# Shaping a nanobody against an MmcQ/YjbR family protein

Our target is a bacterial DNA-binding protein of the MmcQ/YjbR family: MDLETIRDFALSFKESSEGFPFDSDTLVFKVAGKMFLLVSLEYNPIKMSLKHLPEKGLDYREQYSSVEGAYHMNKTHWSSVVLDGSIDWETLRSWIQDSHDLVVSSLPKYKQKELRGDA

Our binder, a nanobody, starts out as: QVQLVESGGGSVQAGGSLRLSCAASGYTDSILFMAWFRQAPGKGDERVAVINVELGLTNYADSVKGRFTISQDNAKNTVYLQMNSLKPEDTALYYCASITHSNGGFDYDNWGQGTQVTVSS

Predicted complex (target, then binder):
Amino acid sequence: MDLETIRDFALSFKESSEGFPFDSDTLVFKVAGKMFLLVSLEYNPIKMSLKHLPEKGLDYREQYSSVEGAYHMNKTHWSSVVLDGSIDWETLRSWIQDSHDLVVSSLPKYKQKELRGDA
Amino acid sequence: QVQLVESGGGSVQAGGSLRLSCAASGYTDSILFMAWFRQAPGKGDERVAVINVELGLTNYADSVKGRFTISQDNAKNTVYLQMNSLKPEDTALYYCASITHSNGGFDYDNWGQGTQVTVSS
């Protein structure tokens, strides 16, 4: 699992973007202005932080030693994942998808319709 | 649209403290990040602190780490800068800025007029 794979997937979402709003080591992904994924490049292995429902966060942390409550963030809704290879990409991809979807669900209804986009 | 108004500036002796306030009004639900910048006479702008409003994540310029603290009161749509152990080189016009909902980037799109801080020896 490498940074390019994560970036490619996170940027595949409609109206998603990336940037370094805090420092040069924290890559932030947002959709329609809301953050849904952070990647902390200062660590080796790198860590990523993502949003979830409270019960999902408890489940992730119980099942995987590489998952912890997000440091200095709302641990109820955010968790950090050490990308040490213990969790496969399909699982991580589903968690990123869920984080994106949760953030989108918090947007105004007109924006949600725009982002869903009919093909 | 968001309007930003700073307050709390003034004169203080070196070693002293001040707390600045940045009150936001208008479409404040759109605010994602708030930051404090400063501009000393004849110098460029420096971002001294930034906060993500939803997550509370912060970052500071090296020049102020350990002395300045950014914080927020979401009920009042207000961001604060607590400045401790002030030095003469902290003398500047301090102003706040916000990043709001926009297409694409992480550009600051609203700016306050600023509040003067003067630190005397």

The site we will consider spans strands and loops of the target. The strands contribute Ser17, Glu18, Gly19, Val28, Lys30, Lys34, Met35, Leu38 and Trp78, while the loops contribute Phe20, Pro21, Phe22, Asp23, Ala32, Gly33 and His72. Numbering runs sequentially along each chain and follows no antibody scheme.

Every structure here is computed, and every verdict on binding is a prediction from a modelled interface, with nothing measured. In each trial, a script edits the best design so far, which we will call the baseline. At the outset, the model cannot place the nanobody on the target with any confidence.

## Across the three binding loops

Trial 1 is Glu54→Asn + Leu57→Val + Gly105→Tyr, and the combination appears to compromise predicted binding. The binder's second loop, CDR2, loses a negative charge and some hydrophobic bulk, while CDR3 trades a flexible glycine for a large ring. Neither design has a reliable pose, so we cannot blame a contact or single out an edit.

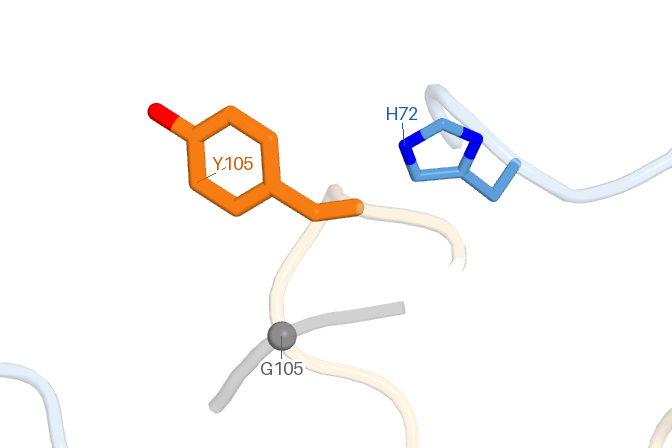
Gly105→Tyr near target His72, with the old binder laid onto the new pose, the old side chain in gray, the new one in orange and the target in blue. Dashes in these pictures mark polar contacts in a single prediction; the text follows the consensus of the predictions, so the two can differ.

In trial 2, the predicted outcome of Leu57→Tyr + Asn59→Gln is a loss of binding to the target. Both CDR2 side chains grow, one into an aromatic ring and the other into a longer amide. The placement stays uncertain, and contacts offer no explanation.

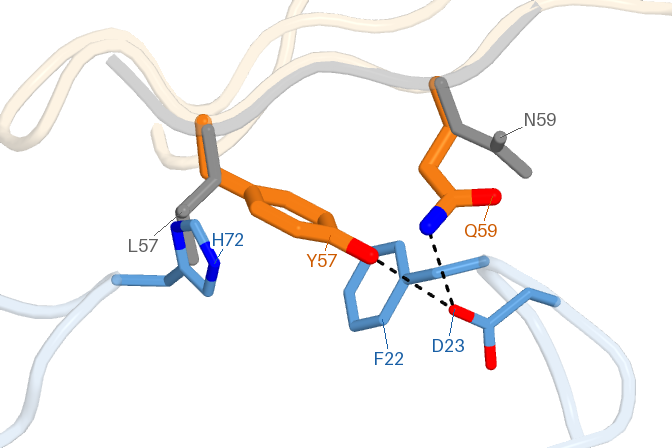
Leu57→Tyr + Asn59→Gln, with target Phe22, Asp23 and His72.

For trial 3, our model suggests that Leu57→Lys hinders recognition of the target. A hydrophobic side chain becomes a long, positively charged one, again without a dependable pose. Every design that replaces this leucine has fared worse, though only lysine is tested alone.

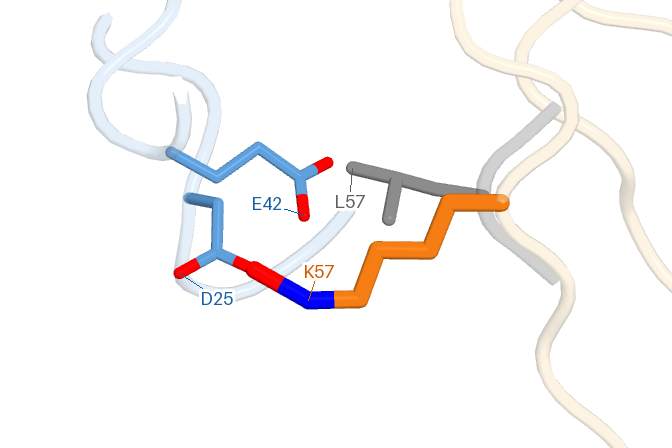
Leu57→Lys, with target Asp25 and Glu42.

In trial 4, the model suggests that Ser102→Asp leaves affinity for the target lower than before. The edit puts a negative charge into CDR3, but with the binder still unplaced, we cannot tell what that charge meets.

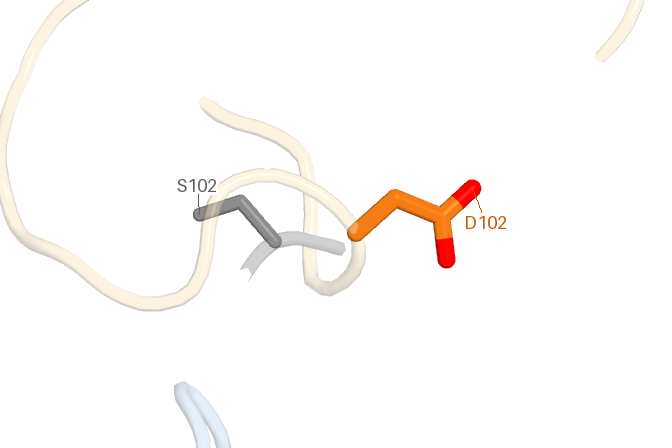
Ser102→Asp, with no target residue near enough to be drawn.

Trial 5 tries His101→Tyr, and predicted binding drops. This CDR3 position keeps a ring that can form hydrogen bonds, although a larger one. No trustworthy pose emerges to explain the difference.

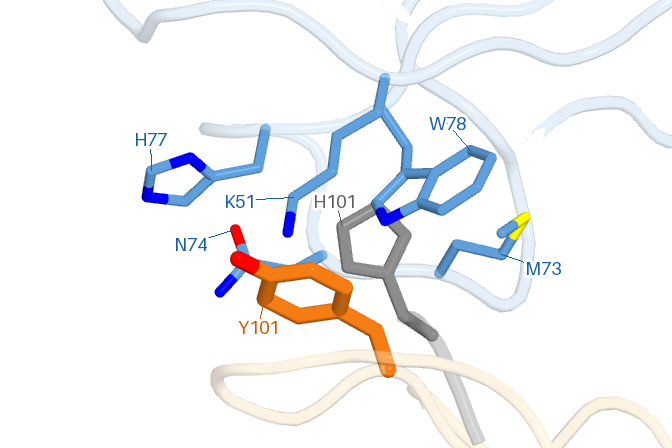
His101→Tyr, with target Lys51, Met73, Asn74, His77 and Trp78.

Trial 6, Phe33→Asn + Gly105→Glu, appears to weaken modelled binding. CDR1 exchanges an aromatic ring for a small polar group, and CDR3 gains an acid. Either edit could be responsible, and we have no reliable contacts to decide between them.

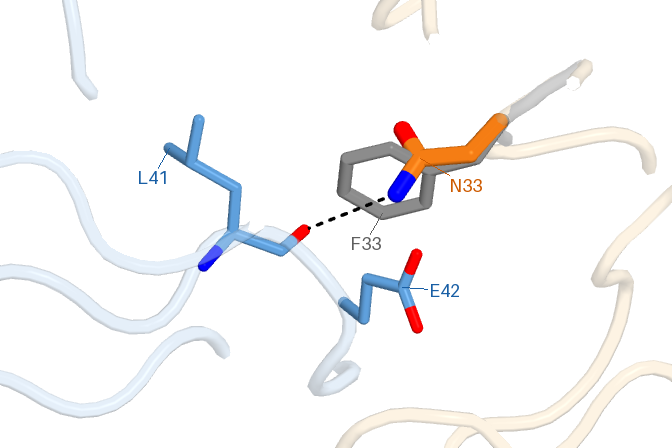
Phe33→Asn, with target Leu41 and Glu42.

In trial 7, the computed outcome of Phe33→Pro is a loss of binding. Proline removes the binder's aromatic ring and also restricts the backbone of CDR1. The pose remains unsettled, so we cannot separate those effects.

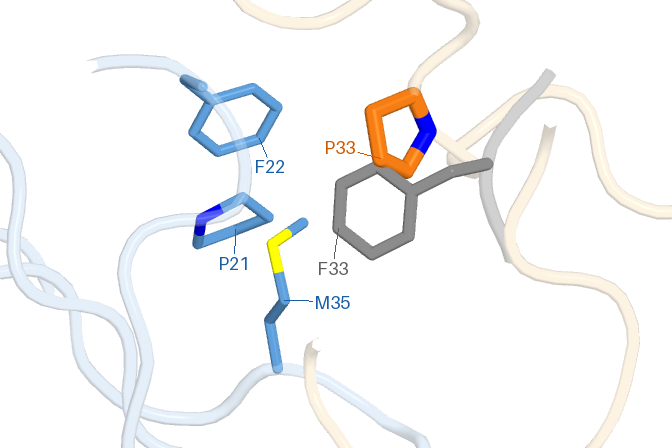
Phe33→Pro, with target Pro21, Phe22 and Met35.

For trial 8, our model suggests that Phe33→Leu impairs recognition of the target. Again there are no firm contacts to read. Leucine is still hydrophobic, so we might infer that this binder position benefits from the size or flat shape of phenylalanine.

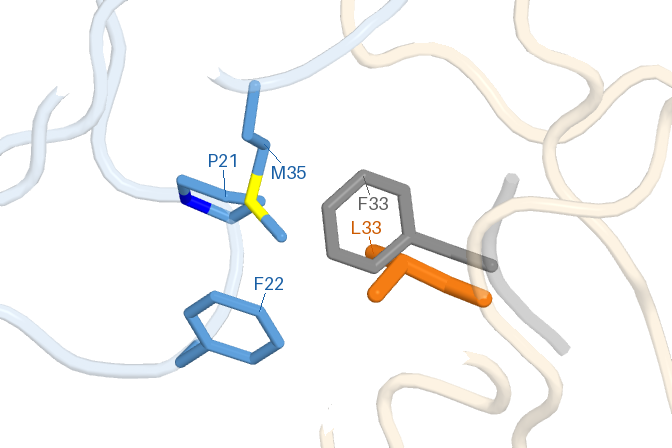
Phe33→Leu, with target Pro21, Phe22 and Met35.

In trial 9, Val50→His leaves predicted affinity lower than before. A compact hydrophobic residue at the start of CDR2 becomes a bigger, more polar ring. The model still finds no convincing placement, so the cause stays open.

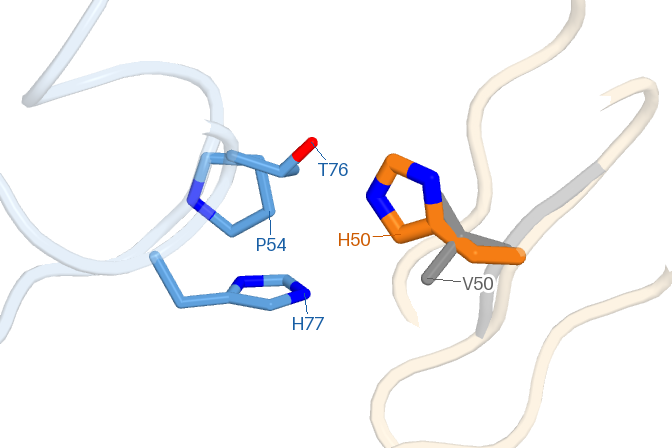
Val50→His, with target Pro54, Thr76 and His77.

Trial 10 brings Phe33→Ser + Leu55→Val, and expected binding falls. Both edits remove hydrophobic surface from the binder, which may matter, although the pose is too uncertain to show it. The starting sequence is still our baseline.

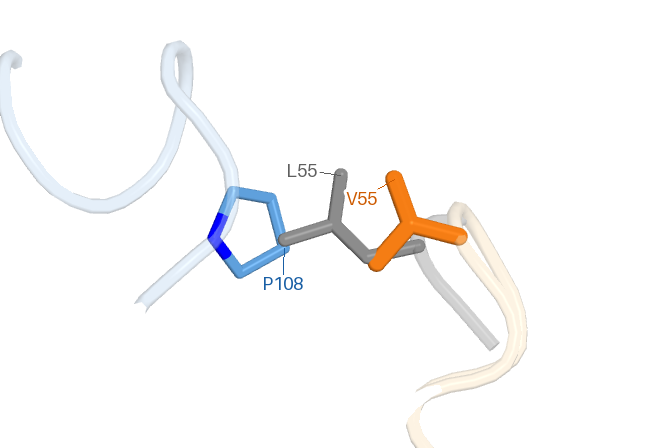
Leu55→Val, with target Pro108.

Trial 11, Asn59→Trp, appears to boost predicted binding by a large margin. For the first time, we have a confident pose. The binder's Trp59, in CDR2, lies against target Phe22 and Asp23 and forms a hydrogen bond to Asp23.

Why might tryptophan suit this spot? The target loop presents an aromatic residue right beside an acid. Tryptophan can serve both, with a broad ring for packing and a ring NH that donates a hydrogen bond. Asparagine is a donor too, but it offers far less surface. That double fit plausibly anchors the nanobody, and we carry Trp59 forward in the new baseline.

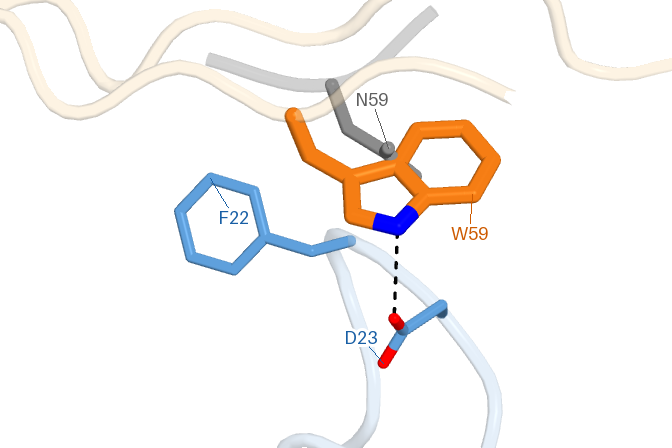
Asn59→Trp, with target Phe22 and Asp23.

## Around target Lys30, Gly33 and Lys34

In trial 12, the predicted outcome of Leu32→Pro is a gain in binding to the target. Before the edit, the binder's Leu32 rests against target Lys30 and Gly33. Afterward, the proline makes no lasting contact with the target, while over in CDR3, the binder's Phe106 picks up a contact with target Ser17.

So the edited residue touches less, yet the design improves. Perhaps removing the leucine's bulk lets the neighbouring loop settle against the target, though the contacts do not establish that. Pro32 joins the baseline.

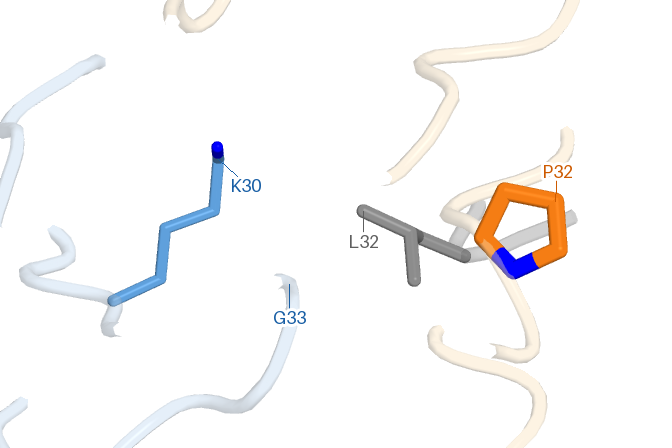
Leu32→Pro, with target Lys30 and Gly33.

For trial 13, our model suggests that Glu54→Asp + Gly104→Pro enhances recognition of the target. At binder position 54, glutamate and aspartate both sit against target Lys34 and form a salt bridge with it, so the charge pairing survives a shorter side chain. In CDR3, Gly104 only grazes target Ser17, whereas Pro104 makes a hydrogen bond to it through the binder's backbone. Next door, the backbone of binder Asn103 gains a hydrogen bond to target Lys30.

Glycine allows many backbone shapes and proline few, so proline may hold the loop where those bonds can form. The edits arrive together, however, and neither can take the credit alone. Both go into the baseline.

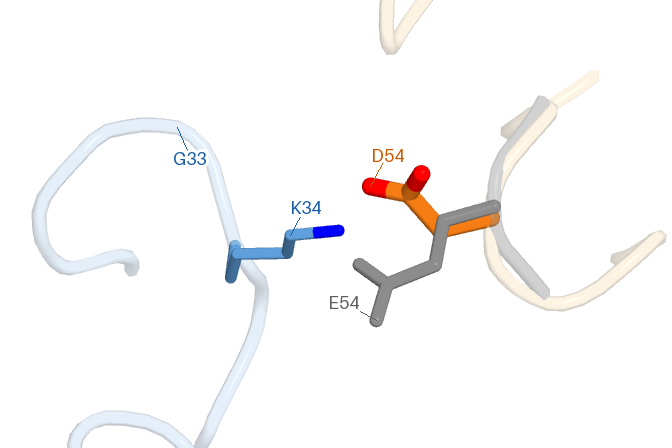
Glu54→Asp, with target Gly33 and Lys34.

## Around target Met35

In trial 14, the model suggests that Asn52→Leu leaves affinity for the target far lower than before. The binder's Asn52 lies against target Met35, and leucine keeps that contact while also reaching target Phe22. Locally, that looks like a good hydrophobic match.

Elsewhere, though, the binder's framework residue Arg47 loses its hydrogen bond to the backbone of target Phe20, and binder Leu55 loses its contact with Met35. One reading is that, in this baseline, making room for leucine shifts the surrounding interface. The baseline stays as it is.

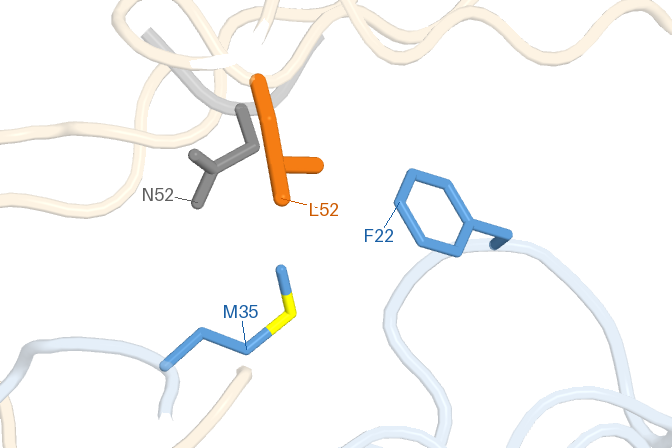
Asn52→Leu, with target Phe22 and Met35.

Trial 15 combines Pro32→Ser + Asn52→Leu + Thr100→Ser, and predicted binding rises. Where the binder's Pro32 only brushes target Gly33, Ser32 sits against it and forms a hydrogen bond to its backbone. Glycine has no side chain to shield that backbone, which makes it an accessible partner for a small hydroxyl group. Binder Leu52 touches target Met35, as the asparagine does, this time without reaching Phe22. Binder position 100 has no steady contact before or after.

There are losses as well. Binder Phe33 comes away from target Met35, and binder Arg47 and His101 give up hydrogen bonds to the backbones of target Phe20 and Ala32, respectively.

Notice that the same leucine that is so costly alone now belongs to an improved design. The Arg47 bond disappears in both trials, so its loss cannot by itself explain the earlier result. The serines may let the binder accommodate leucine differently, or they may outweigh its cost. We cannot tell which, and all three edits enter the baseline.

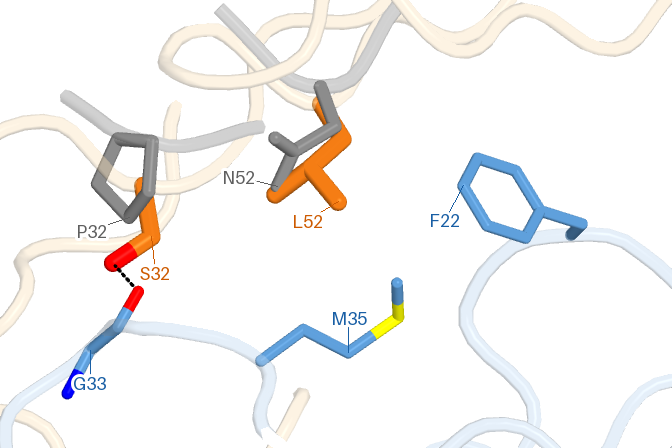
Pro32→Ser + Asn52→Leu, with target Phe22, Gly33 and Met35.

Trial 16, Leu52→Arg, appears to compromise predicted binding severely. With leucine, this binder position rests on target Met35; with arginine, the model can no longer place the nanobody confidently. A long, charged side chain is probably hard to fit beside that methionine, where both asparagine and leucine allow a defined pose. We keep Leu52.

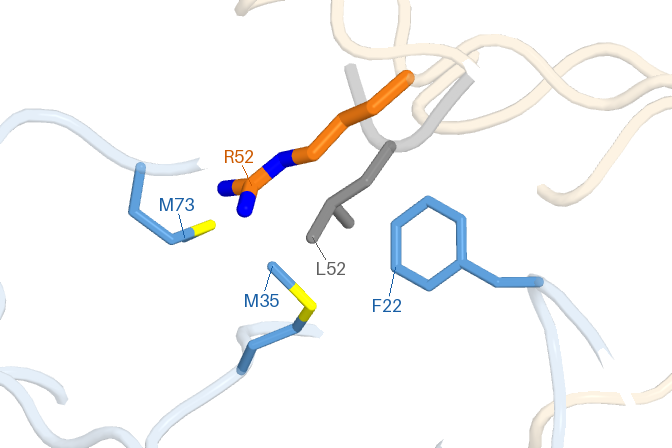
Leu52→Arg, with target Phe22, Met35 and Met73.

## The interface as a whole

The best design overall comes from trial 15, and it is predicted to bind far better than the start. Its net edits are Leu32→Ser + Asn52→Leu + Glu54→Asp + Asn59→Trp + Thr100→Ser + Gly104→Pro.

Here is its sequence: QVQLVESGGGSVQAGGSLRLSCAASGYTDSISFMAWFRQAPGKGDERVAVILVDLGLTWYADSVKGRFTISQDNAKNTVYLQMNSLKPEDTALYYCASISHSNPGFDYDNWGQGTQVTVSS

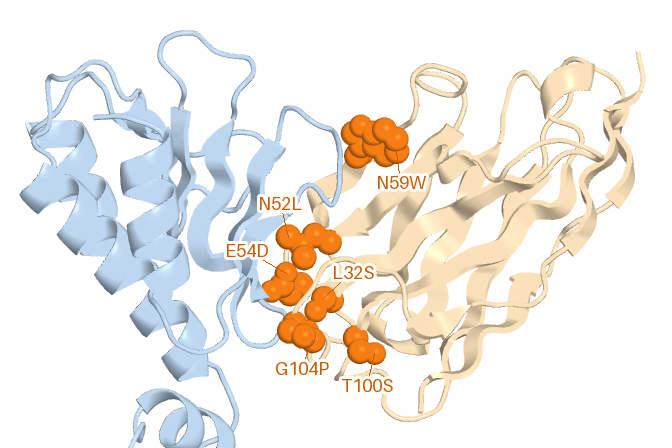
The whole final complex, with the target in pale blue, the binder in pale orange and the side chains that differ from the start as orange spheres.

So what does this target want from a binder? First, the predictions favor aromatic and hydrophobic side chains around target Phe22. Tryptophan at binder position 59 is the clearest case, since it also bonds to target Asp23. The binder's Phe33, Val50 and Leu57 gather around the same phenylalanine, while its Arg47 bonds to the backbone of target Pro21 and Phe22. Further hydrophobic contacts join binder Leu55 to target Trp78 and binder Leu52 to target Met35.

Second, they favor well-placed polar partners: an acid at binder position 54 for target Lys34, and a small residue at 32, where serine can bond to target Gly33. CDR3 works largely through its backbone, with His101 bonding to target Gly33, Asn103 and Gly105 to target Lys30, and Pro104 to target Ser17. Its Phe106 adds an aromatic ring that lies across target Ser17, Glu18, Gly19, Pro21, Val28 and Lys30.

Finally, the predictions argue against arginine at binder position 52, and they support leuci­ne there only together with the serine edits. They also discourage replacing the binder's Phe33, Val50, Leu57, His101 or Ser102 with the residues tried, although that evidence comes from designs without reliable poses. Above all, they favor judging each side chain by its effect on the whole interface, because an extra local contact can come with losses elsewhere.